# Nanobody swaps against a Bosea response regulatory domain

The target was a response regulatory domain-containing protein from unclassified Bosea.

Target sequence: MSSLVVLVVEDDAMIRMDVVSMIEDAGIEVVEASNADEAILLLESRPEITVVFTDIEMPGSMNGLKLAFAVRDRWPPVTIIIASGRIRPQPDEMPTDVTFLRKPYSEASVMEAVRRAA

Starting nanobody, numbered sequentially: QVQLVESGGGLVQTGDSLRLSCAASGRTSSIRGMGWFRQAPGKERELVAAITSSGSSTYYADFAKGRFTISRDNAKNMLYLRMSSLKPEDTAVYYCAARVRGSFFSDIEKYDYWGQGTQVTVSS

Computed backbone of the complex, before any changes:
């Protein structure tokens, strides 16, 4: 049984679909959310989620960085991958032990980050 | 190789619904993502909707949101497009498309197989 279940959090529908497809095509279970509030609800209801892949630059009450801190606090075993196109947080502005990807990312870089979470 | 055959098009009135079907045959296990495209006379082919390999994720062009639903049945090798609240501007040839390589749905050139198309005509 695969131990990886990846939650992809991304507000842009096309980008979200592309990332979901990359991960699913590698045989890894994926769940998607379009914002941080949906992501929190899924984490609360789906204890099998082991990886959170989130975009920093999301509208709404909580951006991806705030989501990453909430995940580290409330679900410490969950691996966190943070993606950003424009914002480059300082190390002290991110939770510990996160993987950072710069947009536009390649399929290779996405899959490397996901596989490291195994 | 993969063959795609669309069906379900026709002449309908504004406000009607239609369900398009696409049957895939051949090396269907190699199919990853699928999509529906349309092309009106004198216009370029444009993405209507796309769906991931498992059916877990979908995308819709702005004109399709709230009116069209893409779905797939992998056991039957079928792709569907349910169209409701049809308008005259939806008049076009609708194409089923499939991809076996590449990782990005946004690029029409990454769709490897195409059906012959089915005509949808919406009268006012």
């Amino acid at each position: 049984m695969s131990s990886l279940v990846v939650l992809v959090v991304e507000d842009d529908a096309m980008i979200r679909m592309d990332v979901v497809s990359m991960i699913e095509d590698a045989g890894i279970e994926v769940v998607e959310a379009s914002n941080a509030d949906e992501a929190i609800l899924l984490l609360e209801s789906r204890p099998e989620i082991t990886v959170v892949f989130t975009d920093i630059e999301m509208p709404g009450s909580m951006n991806g960085l705030k989501l990453a801190f909430a995940v580290r606090d409330r679900w410490p075993p969950v691996t966190i991958i943070i993606a950003s196109g424009r914002i480059r947080p300082q190390p002290d502005e991110m939770p510990t032990d996160v993987t950072f990807l710069r947009k536009p990312y390649s399929e290779a870089s996405v899959m490397e980050a996901v596989r490291r979470a195994a | 190789q993969v063959q795609l055959v669309e069906s379900g098009g026709g002449l309908v009135q504004t406000g009607d619904s239609l369900r398009l079907s696409c049957a895939a045959s051949g090396r269907t296990s190699s199919i990853r993502g699928m999509g529906w495209f349309r092309q009106a006379p004198g216009k370029e082919r444009e993405l209507v909707a796309a769906i991931t390999s498992s059916g877990s994720s979908t995308y819709y062009a702005d004109f399709a949101k709230g009116r069209f639903t893409i779905s797939r049945d992998n056991a039957k090798n079928m792709l569907y497009l349910r169209m409701s609240s049809l308008k005259p501007e939806d008049t076009a040839v609708y194409y089923c498309a499939a991809r076996v390589r590449g990782s990005f749905f946004s690029d029409i050139e990454k769709y490897d197989y195409w059906g012959q198309g089915t005509q949808v005509t919406v009268s006012s």

All structures and outcomes here came from computational prediction, and none was measured in a lab.

## T58I and Y111W

The first candidate combined T58I in CDR2 with Y111W in CDR3, and predicted binding improved. T58 had grazed target M17, whereas I58 made no lasting contact; W111 brushed target M14, which Y111 had not steadily reached. Binder L47 also settled against M14, and R32 gained contact with target S21 and a salt bridge to E107, although F105 lost S21. Neither swap could be credited separately, and both went into the current lead.

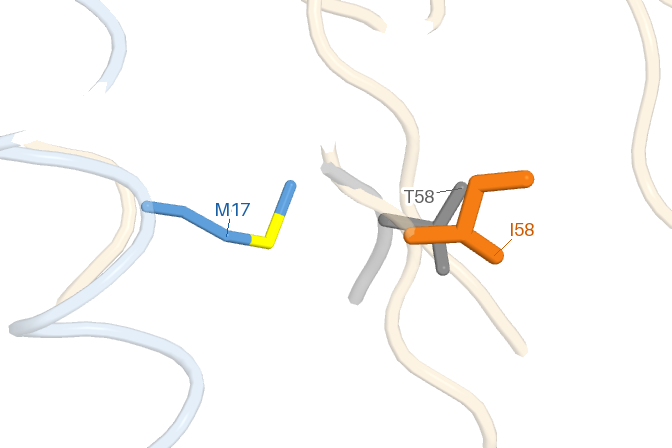
T58I beside target M17, with the old side chain gray, the new one orange and target residues blue. Only one of the repeated predictions is pictured each time, with dashes for its possible hydrogen bonds; the discussion ignores those that don't recur across predictions.

## G55R and F105L

G55R in CDR2 with F105L in CDR3 scored far below the current lead. G55 had no stable target contact, but F105 had rested against target M14, M17 and D18, with a backbone hydrogen bond to D18. The candidate had no reliable pose, so losing the aromatic ring was only a possible explanation.

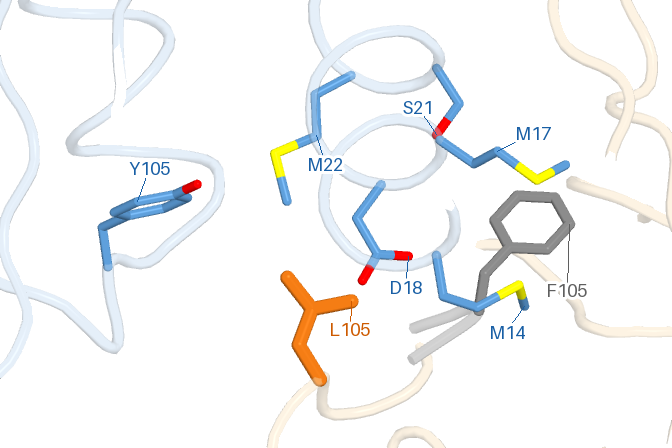
F105L on the earlier pose, with target M14, M17, D18, S21, M22 and Y105.

## S57E and F105D

Pairing S57E in CDR2 with F105D was predicted to be highly damaging. No dependable binding mode emerged. S57 had hydrogen-bonded to target E32 and F105 had lain against D18, so each swap plausibly put a negative charge beside another.

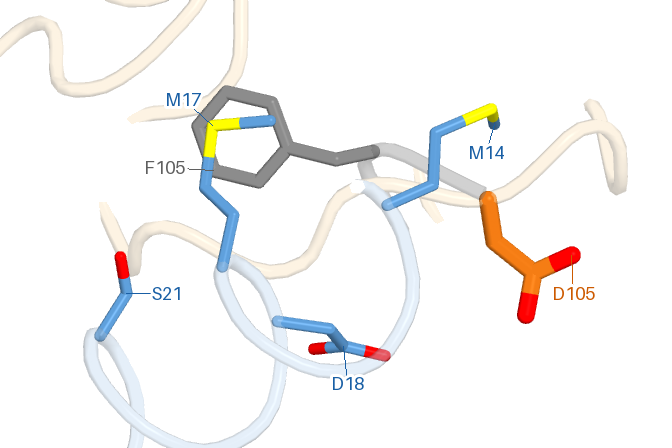
F105D with target M14, M17, D18 and S21.

## F104Y

F104Y in CDR3 sharply reduced predicted binding. F104 had leaned on target D18 and M22, while the tyrosine version could not be placed with confidence. The contacts did not explain why an added hydroxyl cost so much.

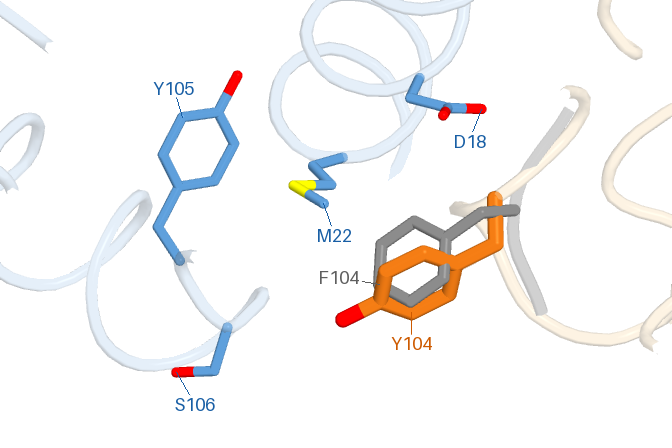
F104Y near target D18, M22, Y105 and S106.

## S53G

S53G in CDR2 scored below the current lead. Neither residue touched the target consistently, yet binder R32 lost target S21 and E107, and binder S106 lost a backbone hydrogen bond to D18. Glycine may have loosened the loop and disturbed the fit indirectly.

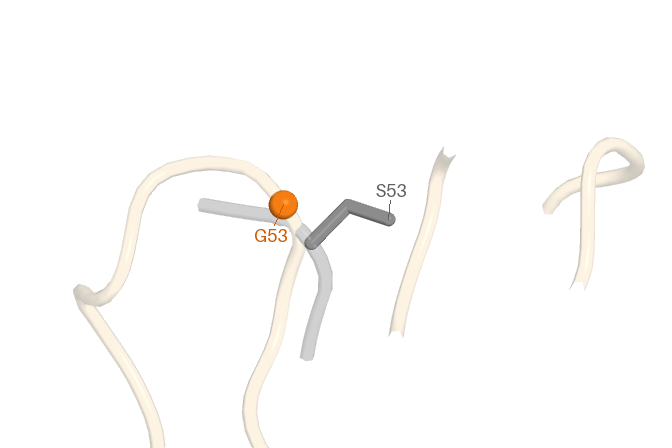
S53G, with no target residue close enough to draw.

## S54R and F104Y

S54R in CDR2 together with F104Y was predicted to be advantageous. S54 had simply hydrogen-bonded to target E24. R54 lay against E24 and G27, bonding to E24 through its own backbone and also reaching that residue's backbone. Binder T52 and S53 gained hydrogen bonds to E24 too, and T52 met S21. Y104 traded the old ring packing for a backbone bond to target D18.

Since F104Y alone had scored far lower, arginine made the difference in this background, probably because its long, positive side chain suited the acidic end of the helix. Both swaps joined the current lead.

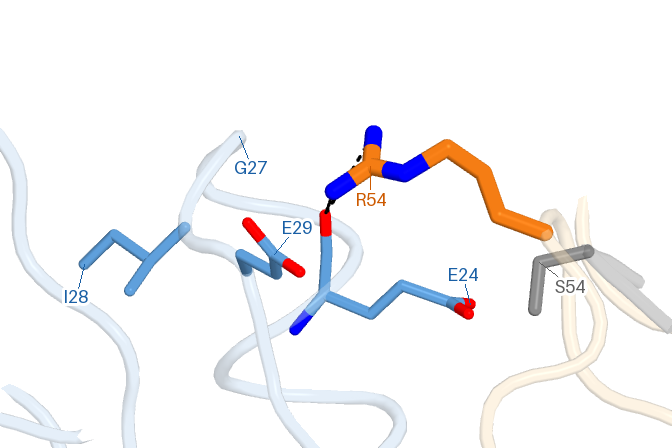
S54R with target E24, G27, I28 and E29.

## R54S and S106G

Predicted binding fell steeply with R54S plus S106G in CDR3. S54 kept a hydrogen bond to target E24 but lost the arginine's packing, and binder T52 and S53 let go of E24. G106 only skimmed target M14, where serine had packed. With Y104 still present, the reversion alone might have explained the drop.

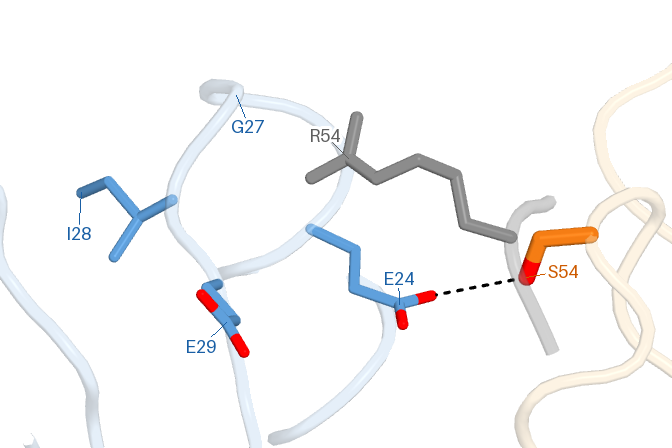
R54S beside target E24, G27, I28 and E29.

## G102V and F105I

The CDR3 pair G102V and F105I scored well below the current lead. G102 had made a backbone hydrogen bond to target S21, and F105 had covered M14, M17 and S21. Branched side chains may have fitted poorly at either site, but the pose was too uncertain to tell.

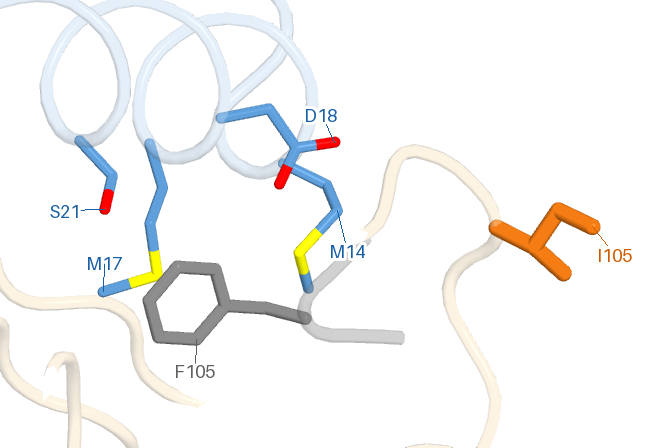
F105I on the earlier pose, with target M14, M17, D18 and S21.

## T52S and Y104I

T52S in CDR2 with Y104I was predicted to do substantial damage. T52 had packed against target M17 and S21 and bonded to E24; serine, lacking the methyl group, merely grazed M17 and S21. I104 met target M22 and Y105 but lost the backbone bond to D18. Binder F105 also lost M17 and its D18 bond, and a new salt bridge from R99 to D18 evidently did not compensate.

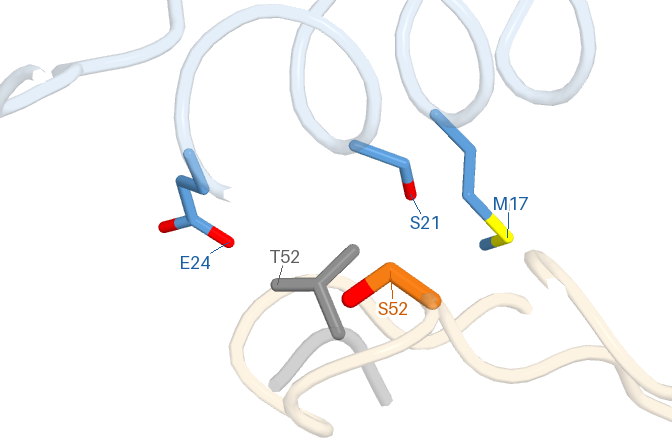
T52S with target M17, S21 and E24.

## A50V and S57T

Two CDR2 swaps, A50V and S57T, greatly reduced predicted binding. V50 added target M14 to alanine's M17 contact. T57 kept serine's M17 contact and E32 hydrogen bond but lost V20. Binder T52 and S53 lost their bonds to E24, suggesting that the extra bulk had nudged the loop out of position.

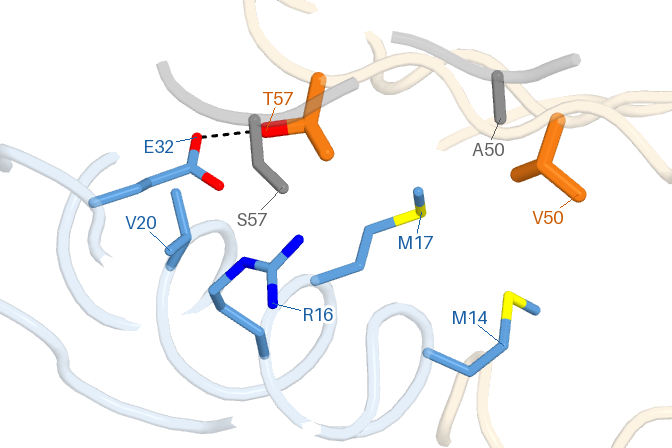
A50V and S57T with target M14, R16, M17, V20 and E32.

## I58V

I58V was predicted to be tolerated, scoring about level with the current lead. Both residues only brushed target M17 and E32, so the missing carbon probably had little to do at the interface. I58 was kept.

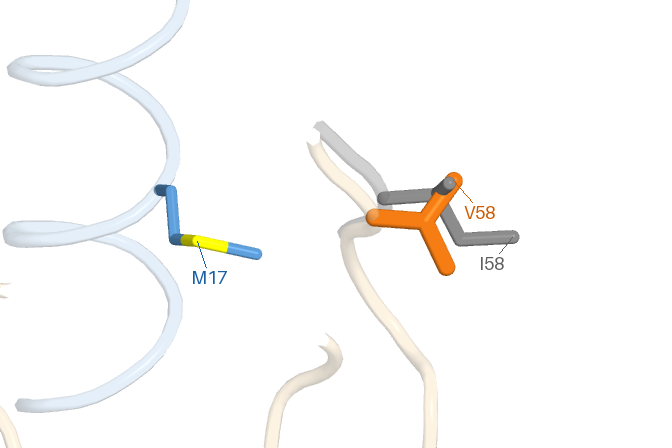
I58V near target M17.

## T52S and F105M

The candidate with T52S and F105M scored far lower than the current lead. S52 kept the hydrogen bond to target E24 but lost M17 and S21. In a shifted pose, M105 left the ring's site on M14, M17 and S21 for target I15, D18, V19, M22 and Y105. Flexible methionine may have failed to hold CDR3 in place, though T52S could also have contributed.

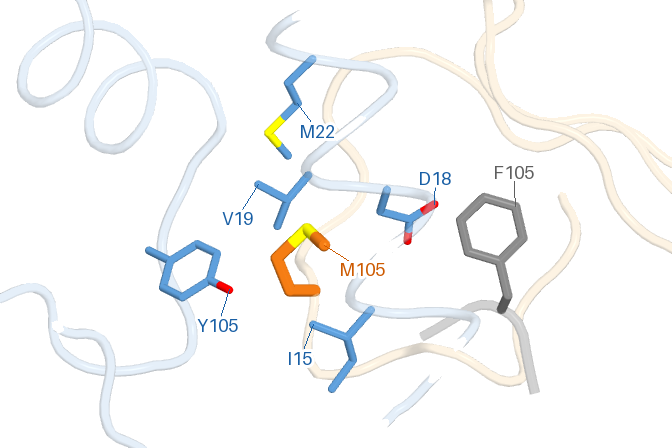
F105M with the old binder laid onto the new pose, beside target I15, D18, V19, M22 and Y105.

## R54S and G102Q

Combining R54S with G102Q was predicted to be severely damaging. S54 still bonded to target E24, but binder T52, S53 and S56 lost hydrogen bonds to it as the pose moved. Q102 gave up glycine's backbone bond to target S21 and only just reached E107. Both loops had seemingly lost an anchor.

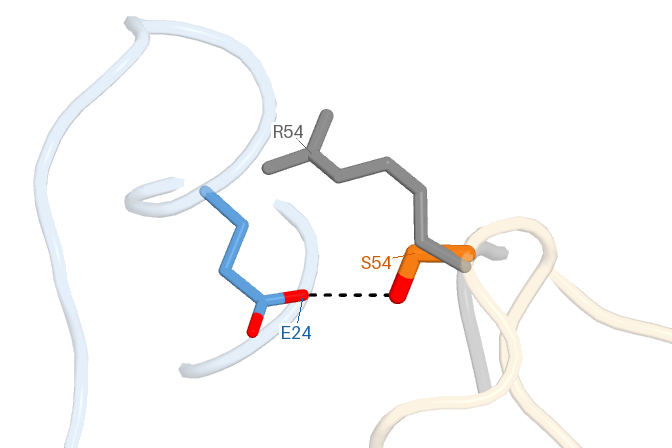
R54S with the old binder laid onto the new pose, beside target E24.

## A50F

A50F left predicted binding much reduced. The ring touched target A13, M14 and M17, where alanine had met only M17, but the binder shifted and T52 and S53 lost their bonds to E24. As with the valine candidate, broader contact here appeared to come at the expense of CDR2's fit.

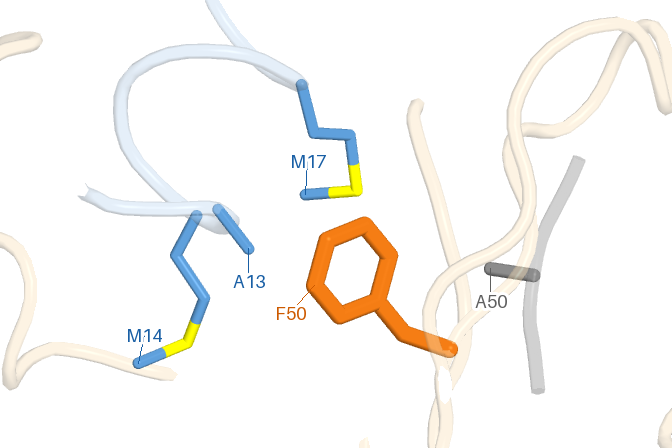
A50F with target A13, M14 and M17.

## R54S and K110Y

R54S with K110Y in CDR3 scored far beneath the current lead. No trustworthy pose was found. K110 had made no persistent target contact, so the likelier cause was losing R54's hold on target E24 and G27 while Y104 remained.

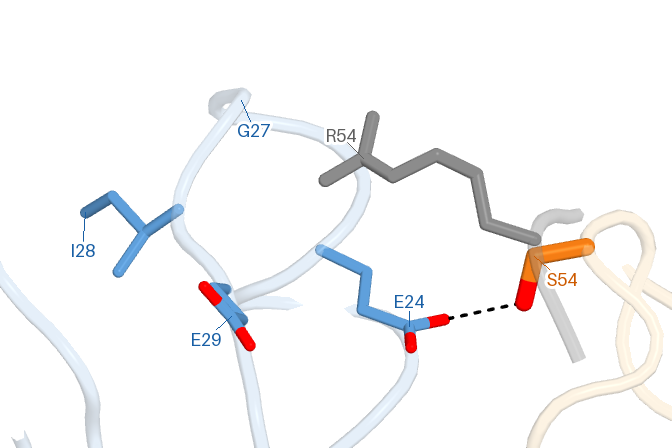
R54S near target E24, G27, I28 and E29.

## F105L

On its own, F105L was predicted to be very damaging. Leucine touched target D18, M22 and Y105, abandoning M14, M17, S21 and the backbone bond to D18. Binder S106 also lost M14. This isolated swap suggested that hydrophobicity was not enough and that the flat ring mattered, consistent with the other replacements at this position.

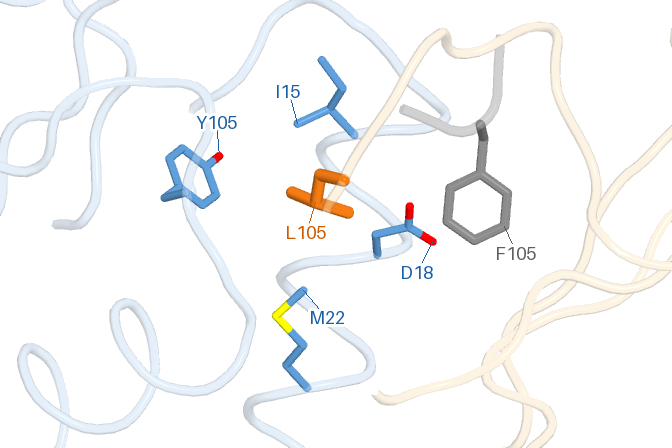
F105L with the old binder laid onto the new pose, beside target I15, D18, M22 and Y105.

## S103L

Predicted binding dropped heavily with S103L in CDR3. Serine had lightly touched target D18, S21 and M22, while leucine packed against D18 and M22. These contacts did not explain the loss, though a greasy side chain beside aspartate may have been unfavorable.

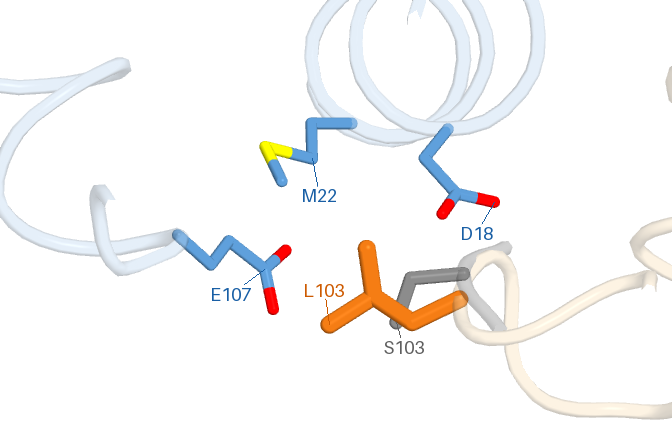
S103L with target D18, M22 and E107.

## R32S

R32S in CDR1 improved predicted binding. Arginine had rested against target D25, whereas serine hydrogen-bonded to both S21 and D25. Binder T52 lost contact with target M17, and S56 with V30. A short hydroxyl side chain apparently fitted this spot better than a long positive one, despite the nearby acid. The swap was kept.

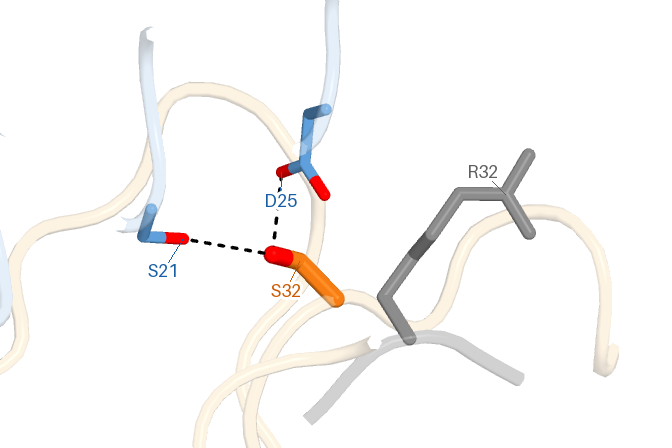
R32S with target S21 and D25.

## The final design

The best design carried R32S, S54R, T58I, F104Y and Y111W. It scored far above the start, with a confidently predicted interface.

Final sequence: QVQLVESGGGLVQTGDSLRLSCAASGRTSSISGMGWFRQAPGKERELVAAITSRGSSIYYADFAKGRFTISRDNAKNMLYLRMSSLKPEDTAVYYCAARVRGSYFSDIEKWDYWGQGTQVTVSS

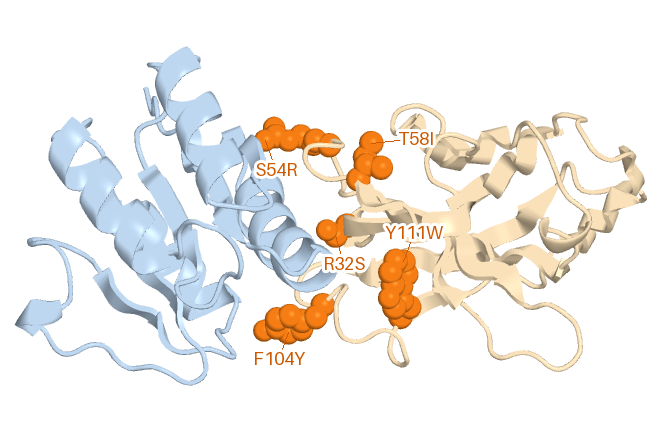
The final complex, with the target pale blue, the binder pale orange and side chains changed from the start as orange spheres.

## What this target wanted

The predictions favored a binder that followed the target helix from A13 to D25. At its hydrophobic end, binder L47, A50, Y59, F105 and S106 covered target M14 and M17. Position 105 did best as phenylalanine and position 50 as a small alanine. The backbones of binder F105 and S106 bonded to target D18, while Y104 packed against D18 and M22, although tyrosine was only supported alongside R54.

At the acidic end, the predictions favored hydrogen bonds from binder residues 52 to 56 converging on target E24, with threonine at 52, serine at 53 and arginine at 54. Small hydroxyl side chains suited binder position 32, facing target S21 and D25, and position 57, facing target E32. Position 58 accepted isoleucine or valine.

The predictions argued against replacing F105, adding bulk at 50 or 103, putting glycine at 53, or removing R54 while keeping Y104. Acids facing target D18 or E32 and larger residues at binder 102 also looked risky, though they were tested only in pairs. Extra contacts tended not to pay when they displaced CDR2 from E24.